A binder for this site on bacterial phosphoribosylglycinamide formyltransferase faces a mixed chemical problem. Much of the surface is made of loops, where exposed backbone groups lie beside hydrophobic side chains and charges of both signs. Covering it displaces water, which favors the hydrophobic parts but is costly for polar groups left without a partner. All structures and outcomes here are computed rather than measured, and reflect a model's assessment of the interface.

Target sequence: MTRIGVLLSGRGTNLQALLDQVHGADAEIVCVASDKEDAPGLRRAREANVQTRTFPVDSFADRDARDSAIADWLEEERVDIVVLAGYMAILSPQFIARFPDRVVNVHPSLLPAFPGMRAVEQAVEYGVRVFGVTVHLVDDGVDSGAIILQRAIELPEMSDPTEVHQLLQGIEHELLPEAVRLMARGAVSRDPANPRRLIVAP

Starting minibinder, 79 residues: SSVSEYGVDEDKFDRLFEAIDNGDLEEFDKVLDKINRKKFYFELRKKGFNSVEELSKEQLKAFVQEFKEGLEYNYKYAS

The two are predicted to dock like this:
């Protein structure tokens, strides 16, 4: 069975969606890591009898040392897929190289539009009529990896970022588990004619 | 209280502000690495700047405060 490691910094509502929809069926969540000792999402893992570990910034000399320690644990647990579920830190190139095409993230915009911080606020301020969520592989850039899935929602007169965040979180909770199931069954591969693009089999 | 309810390390941001006041770019970069250097410079470049040296102390403090608030906001919605 495909083994999943989850990284999070916050509430872990995407972790909960994976626990509810993926764990014990299409794959197994075998460990949850956080850079924050008090991340509320860690409780969700413990309640599901999933082991947790924290990697606080101050316990390590630098980012590379912390990322290496996380990667060592994930490899020790034989993780096949690494899921970023509200993980606030940027992973080092060395970390990503240990999990080639196996690190997945979810972002609340229709990438390449609005990468980086405050994506929802950027979209609202710009006046977009169509919002959305992207699930993508993680590369060395910020929100720039190859796209697995996207889903749009039309909100033509939206001006409240809080309401948009809530609607997009609902989409994240459907889209991220779907992407993880696709990866778990080997349905995601690079297009050999255009490796920037992913082929997603039914 | 100096502790952010959104999980941002107030002590590290205080050190960033102190480094700016002291003109200590080496300390600034060291502390920033423990926060999120890559994301900081990504956001800085979106504003049209390639280095912190292009900003006055006052501009840099304002940007660091905006960055801090962005992290608090992202943490609030981290899922």
């Amino acid at each position: 069975m495909t083994r999943i490691g989850v990284l999070l910094s916050g509430r872990g509502t995407n972790l909960q969606a994976l626990l509810d929809q993926v764990h014990g069926a299409d794959a197994e969540i075998v460990c949850v890591a956080s850079d924050k000792e008090d991340a509320p999402g860690l409780r969700r893992a413990r309640e599901a009898n999933v082991q947790t570990r924290t990697f606080p910034v101050d316990s390590f000399a630098d980012r590379d040392a912390r990322d290496s320690a996380i990667a060592d644990w994930l490899e020790e647990e034989r993780v096949d897929i690494v899921v970023l579920a509200g993980y606030m830190a940027i992973l080092s190139p060395q970390f990503i190289a240990r999990f080639p095409d196996r690190v997945v993230n979810v972002h609340p915009s229709l990438l390449p539009a609005f990468p980086g911080m405050r994506a929802v606020e950027q979209a609202v301020e710009y006046g977009v009529r169509v919002f959305g969520v992207t699930v993508h592989l993680v590369d060395d850039g910020v929100d720039s990896g190859a796209i697995i899935l996207q889903r749009a929602i039309e909100l033509p007169e939206m001006s409240d970022p809080t309401e948009v965040h809530q609607l997009l979180q609902g989409i994240e909770h459907e889209l991220l588990p779907e992407a993880v199931r696709l990866m778990a069954r080997g349905a995601v591969s690079r297009d050999p004619a255009n490796p920037r693009r992913l082929i997603v089999a039914p | 209280s100096s502790v952010s309810e959104y999980g941002v390390d107030e002590d590290k941001f205080d050190r960033l502000f102190e480094a700016i006041d002291n003109g200590d770019l080496e300390e600034f970069d060291k502390v920033l690495d423990k926060i999120n250097r890559k994301k900081f410079y990504f956001e800085l470049r979106k504003k049209g700047f390639n280095s912190v040296e292009e900003l006055s102390k006052e501009q840099l403090k304002a940007f660091v405060q905006e960055f801090k608030e962005g992290l608090e906001y992202n943490y609030k919605y981290a899922s």

Each candidate edits the best binder so far, called the incumbent, and is compared with it.

The first candidate combines K39R and E43N in binder helix 3. Both original residues rest against target Met117, and Glu43 also hydrogen-bonds to its backbone. Predicted binding is reduced. The model settles on no reliable pose, and neither edit can be blamed separately.

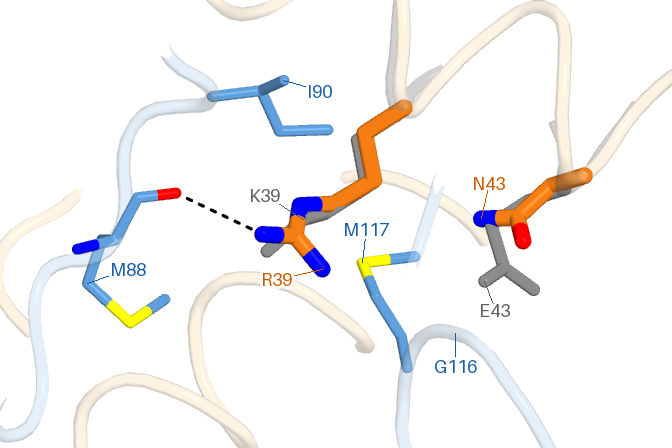
K39R and E43N near target Met88, Ile90 and Met117, with old side chains gray, new ones orange and target residues blue. These views use one predicted model apiece and draw its polar contacts as dashes; only those that persist from model to model count as bonds in the text.

F67R changes a phenylalanine in helix 4 that also lies against target Met117. The edit is predicted to destabilize the complex greatly. No dependable pose emerges, but a charged group is plausibly a poor substitute for an aromatic ring beside methionine.

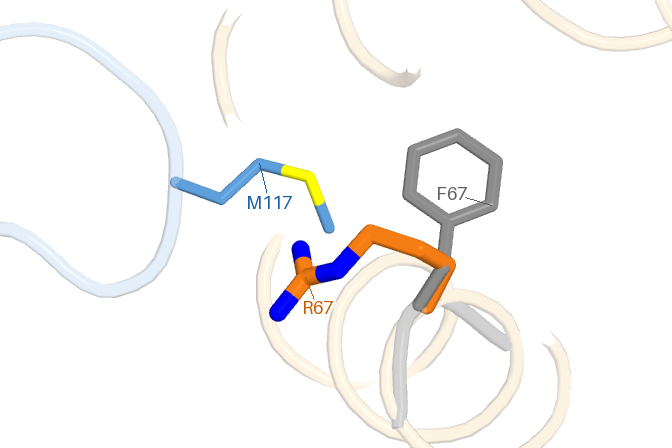
F67R beside target Met117, overlaid on the incumbent's pose.

A78N alters the binder's C-terminal loop, where alanine touches target Gly86. The result is a far better predicted binder, which becomes the incumbent. Asn78 keeps that contact and adds a hydrogen bond to the Gly86 backbone, while binder Ser79 gains one to target Thr13. The amide probably satisfies a backbone group that a methyl could only cover.

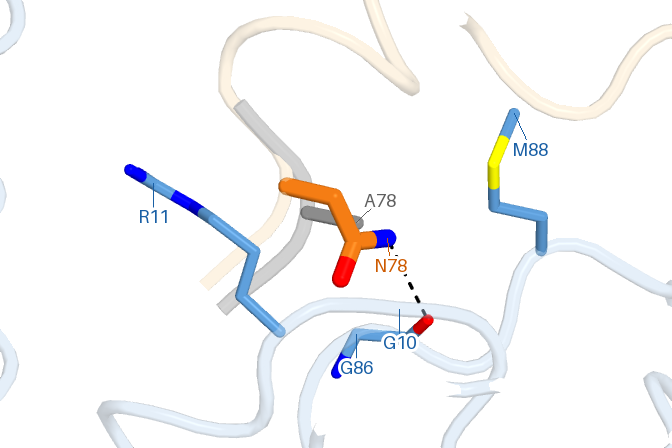
A78N among target Gly10, Arg11, Gly86 and Met88.

E43A trims the glutamate that touches target Met117 and bonds to its backbone. The predicted loss is large, and the binder can no longer be placed with confidence. Alanine offers neither the reach nor the carboxylate, suggesting that Glu43 serves as an anchor.

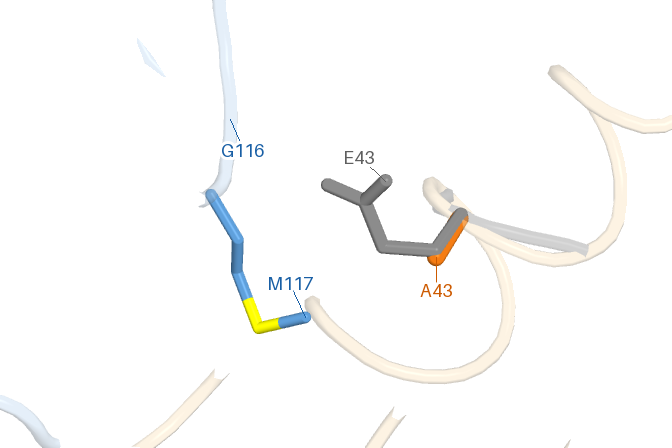
E43A near target Gly116 and Met117, overlaid on the incumbent's pose.

The next candidate pairs E43K with N78Q, changing the side chains that bond to the backbones of target Met117 and Gly86, respectively. Predicted binding is sharply reduced, with no trustworthy pose. Losing Glu43 could suffice, given the alanine result, so this says little about glutamine at position 78.

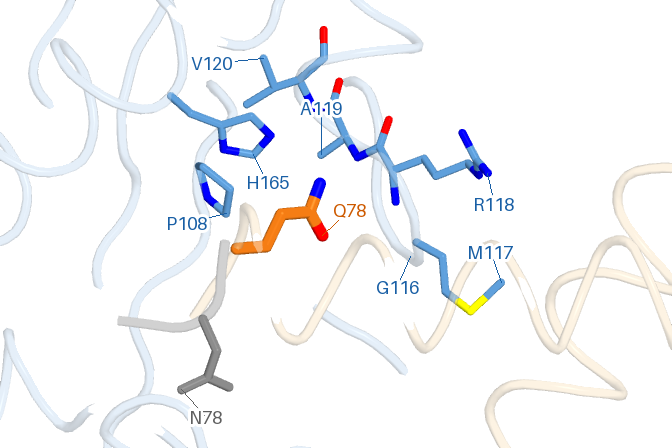
N78Q overlaid on the incumbent's pose, with target residues including Gly116, Met117 and Arg118.

Y73T replaces a helix 4 tyrosine that lies across target Arg118, Glu121 and His165 and hydrogen-bonds to the histidine. This is a poorer predicted binder. Threonine retains the first two contacts but loses His165, probably because it is too short. New contacts made by binder Asn74 and Tyr75 apparently do not compensate.

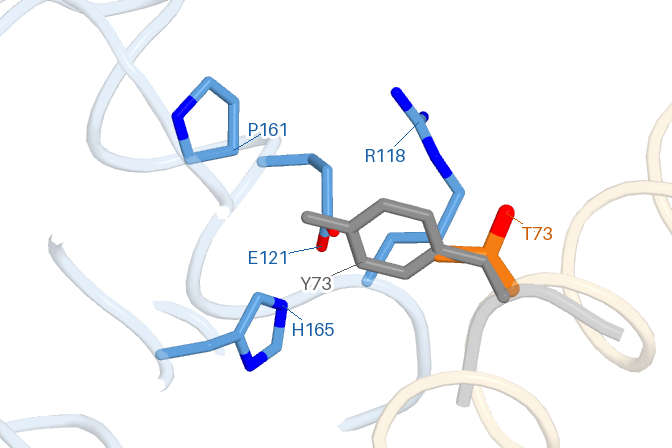
Y73T with target Arg118, Glu121, Pro161 and His165.

N78T exchanges the asparagine bonded to target Gly86 for another polar residue. The edit is predicted to be very harmful. Threonine only grazes target Gly86 and Met88, and binder Ser79 loses a hydrogen bond to target Asn14. Polarity alone seems insufficient: a hydroxyl on a short, branched side chain may not reach where the amide does.

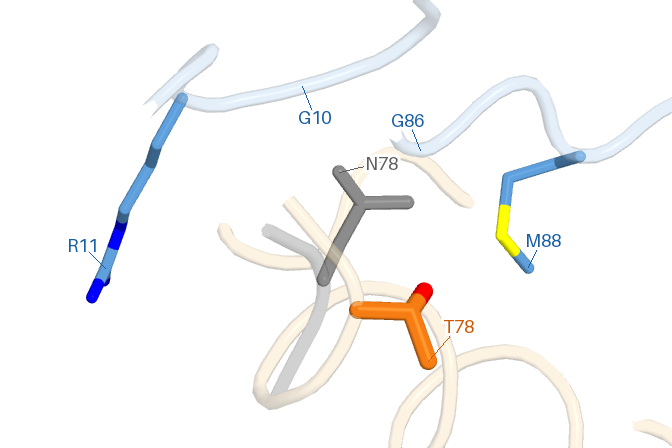
N78T near target Gly10, Arg11, Gly86 and Met88.

N36D puts a charge in the loop between binder helices 2 and 3, where asparagine hydrogen-bonds to the backbone of target Met88. Predicted binding is improved, and the edit is carried forward. Asp36 forms a salt bridge with target Arg63 and bonds to the backbone of target Ile90, while binder Asp33 also engages Arg63. Since aspartate and asparagine are nearly the same size, charge complementarity is the likely cause.

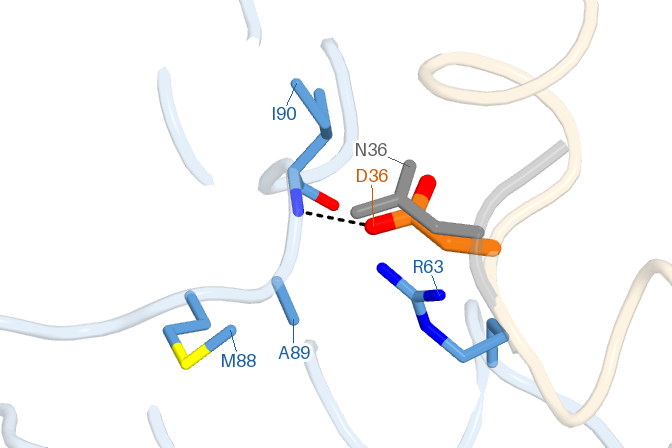
N36D with target Arg63, Met88, Ala89 and Ile90.

L71Y and S79H come together. Binder Leu71 contacts target Met117, and the terminal Ser79 hydrogen-bonds to target Thr13, Asn14 and Glu172. The pair gives a predicted loss. Tyr71 keeps Met117 and adds target Met88, but His79 holds only Thr13. The thinner network at the terminus is a plausible cause, although the two edits are not separated.

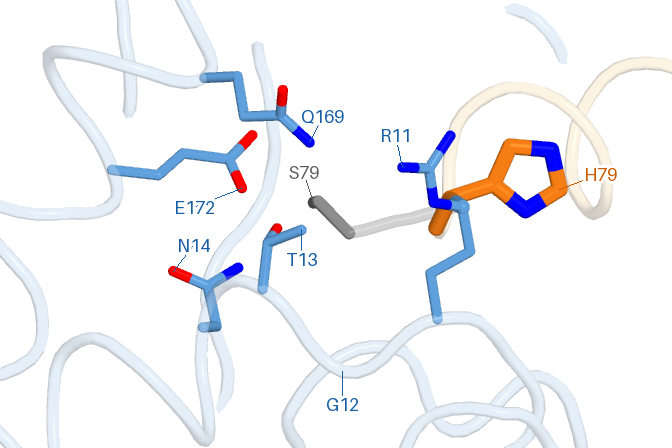
S79H near target Thr13, Asn14, Gln169 and Glu172.

E10L changes a helix 1 glutamate that has no lasting contact with the target. Predicted binding is essentially unchanged, and the incumbent stays. Leucine finds no partner either, as expected for a position outside the interface.

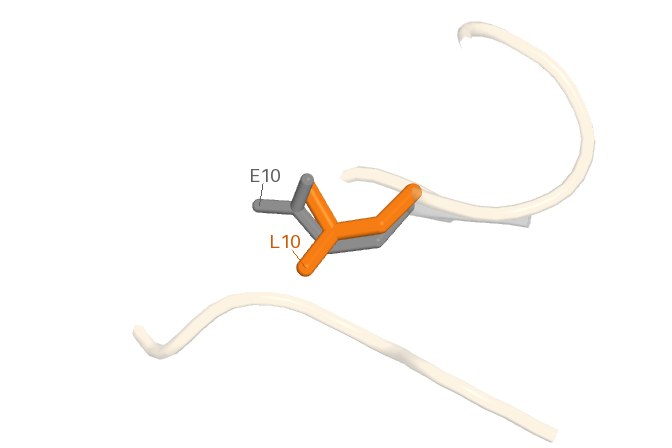
E10L, with no target residue near enough to draw.

E26K reverses a charge in helix 2, at a residue that likewise makes no steady target contact. The edit is predicted to be harmless but brings no advantage and is not kept. The lysine is presumably too distant for its charge to matter.

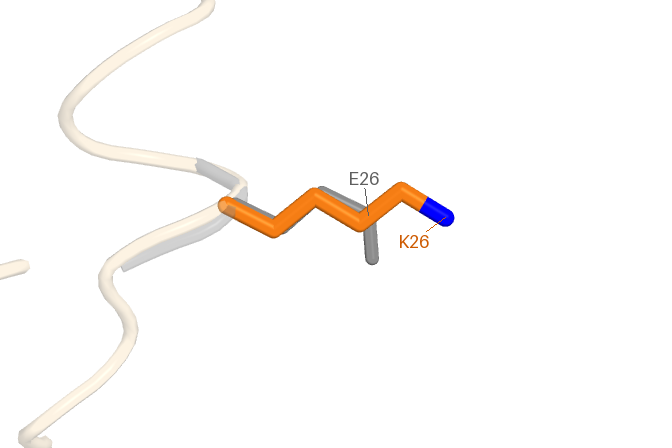
E26K, with no target residue within drawing range.

Another candidate joins D36E to G70A. Binder Asp36 engages target Arg63 and Ile90, while Gly70 in helix 4 just brushes target Met117 and Arg118. Predicted binding stays about the same, so neither edit is adopted. Glu36 keeps the Ile90 hydrogen bond but loses the salt bridge, and Ala70 sits more fully against its two neighbors. A loss and a gain may cancel, or a negative charge in this region may be enough.

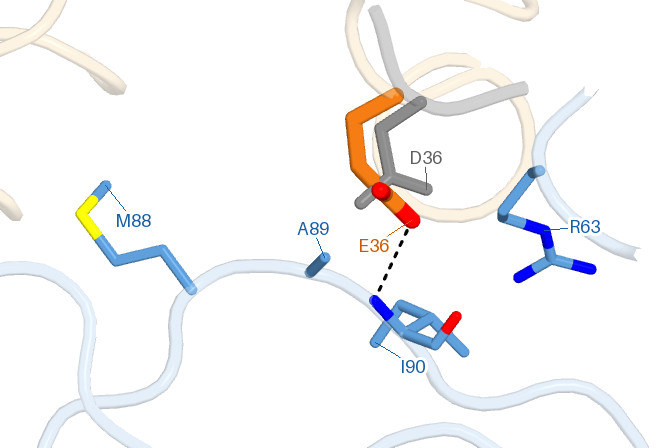
D36E beside target Arg63, Met88, Ala89 and Ile90.

N78A restores the starting residue where asparagine now bonds to target Gly86 and, through its own backbone, to target Arg11. The reversal is predicted to destabilize the complex. Alanine keeps a backbone bond to Arg11 and touches target Gly86 and Met88, but the Gly86 hydrogen bond disappears, as do contacts between binder Asp33 and target Arg63. This again suggests that the amide is what counts.

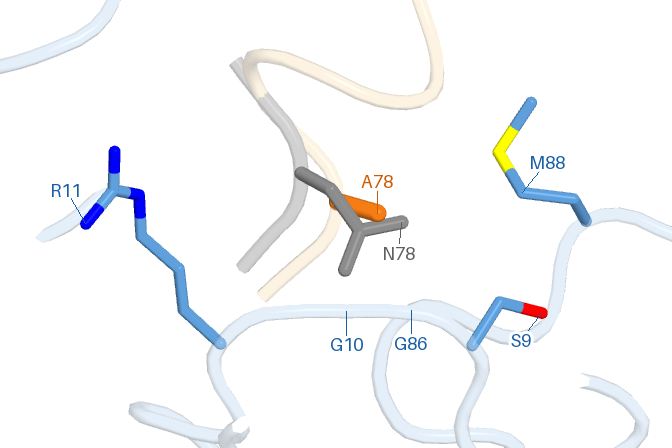
N78A among target Ser9, Gly10, Arg11, Gly86 and Met88.

K34R and Y75F alter helices 2 and 4. Binder Lys34 touches target Val57 and bonds to the backbone of target Phe60, while binder Tyr75 leans on target Met88. There is no appreciable predicted gain or loss, and the incumbent remains. Arg34 adds backbone hydrogen bonds and a salt bridge to target Asp58, and Phe75 preserves the Met88 contact. The extra polar contacts may only repay the cost of shedding water.

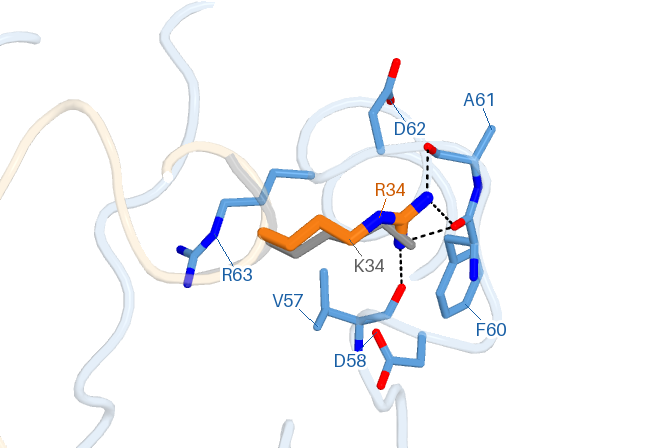
K34R with target Val57, Asp58, Phe60 and Ala61.

E10L returns alongside K39L. Binder Glu10 has no steady partner, whereas Lys39 lies against target Ile90 and Met117 and bonds to the backbone of target Met88. The pair is predicted to stabilize the complex, and both edits enter the incumbent. Leu10 still contacts nothing on the target, and Leu39 retains only Met117. Because E10L alone makes little difference, K39L is the likely source. The contacts do not explain the gain, though leucine may be cheaper to bury than lysine.

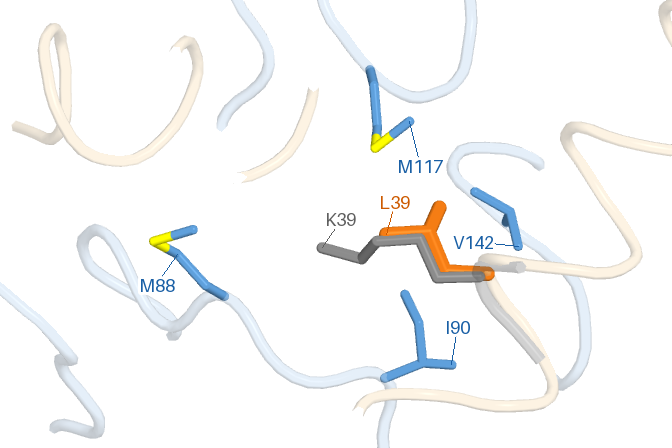
K39L near target Met88, Ile90, Met117 and Val142.

D36Y is combined with F42M. Binder Asp36 holds target Arg63 and Ile90, and Phe42 in helix 3 covers target Pro115, Gly116 and Val142. This candidate is a much poorer predicted binder. Tyr36 touches target Ala89 and Ile90 without the salt bridge or hydrogen bond, and Met42 loses Gly116. The salt bridge from binder Lys12 to target Asp58 also goes. The missing charge, the missing ring or both could be responsible.

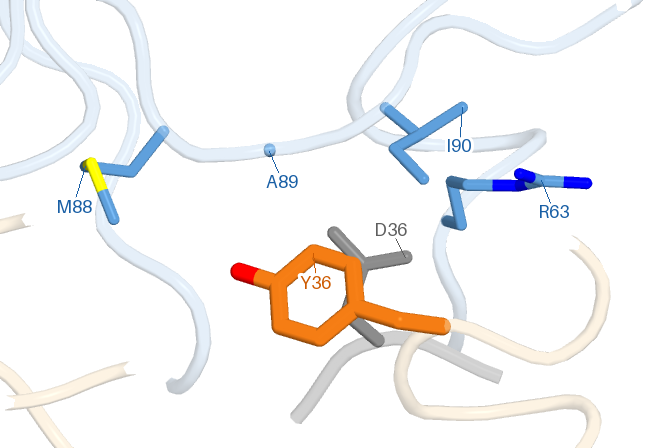
D36Y with target Arg63, Met88, Ala89 and Ile90.

The best design overall carries E10L, N36D, K39L and A78N. It is a far better predicted binder than the start, with a confidently modelled interface.

Final sequence: SSVSEYGVDLDKFDRLFEAIDNGDLEEFDKVLDKIDRKLFYFELRKKGFNSVEELSKEQLKAFVQEFKEGLEYNYKYNS

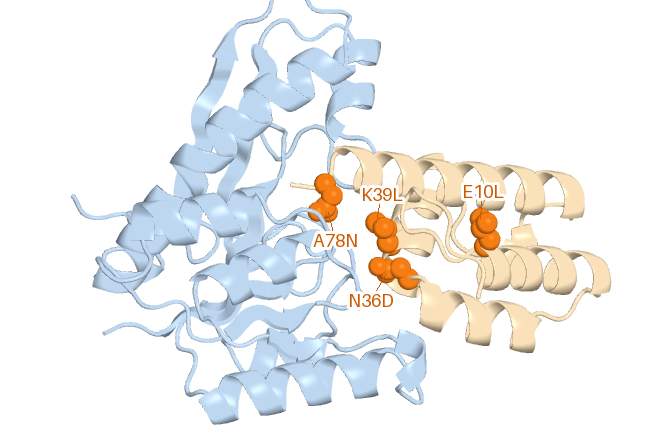
The whole final complex, with the target pale blue, the binder pale orange and side chains that differ from the start as orange spheres.

For this target, the predictions favor polar side chains that fit the exposed loop backbone. On the binder, that means asparagine at 78 for target Gly86, glutamate at 43 for target Met117, and an acidic residue at 36, with aspartate best supported, near target Arg63 and Ile90. Around the Met117 side chain they favor hydrophobic binder residues, notably Leu39 and Phe67, and at 73 a tyrosine that reaches target His165. Binder Phe42 and Ser79 also look worth keeping, although that evidence comes from paired edits.

The predictions disfavor arginine at binder position 67, shortening of residues 43 or 73, and threonine or alanine at 78. Positions 10 and 26 tolerate the edits tried, and extra contacts near position 34 bring no evident predicted benefit.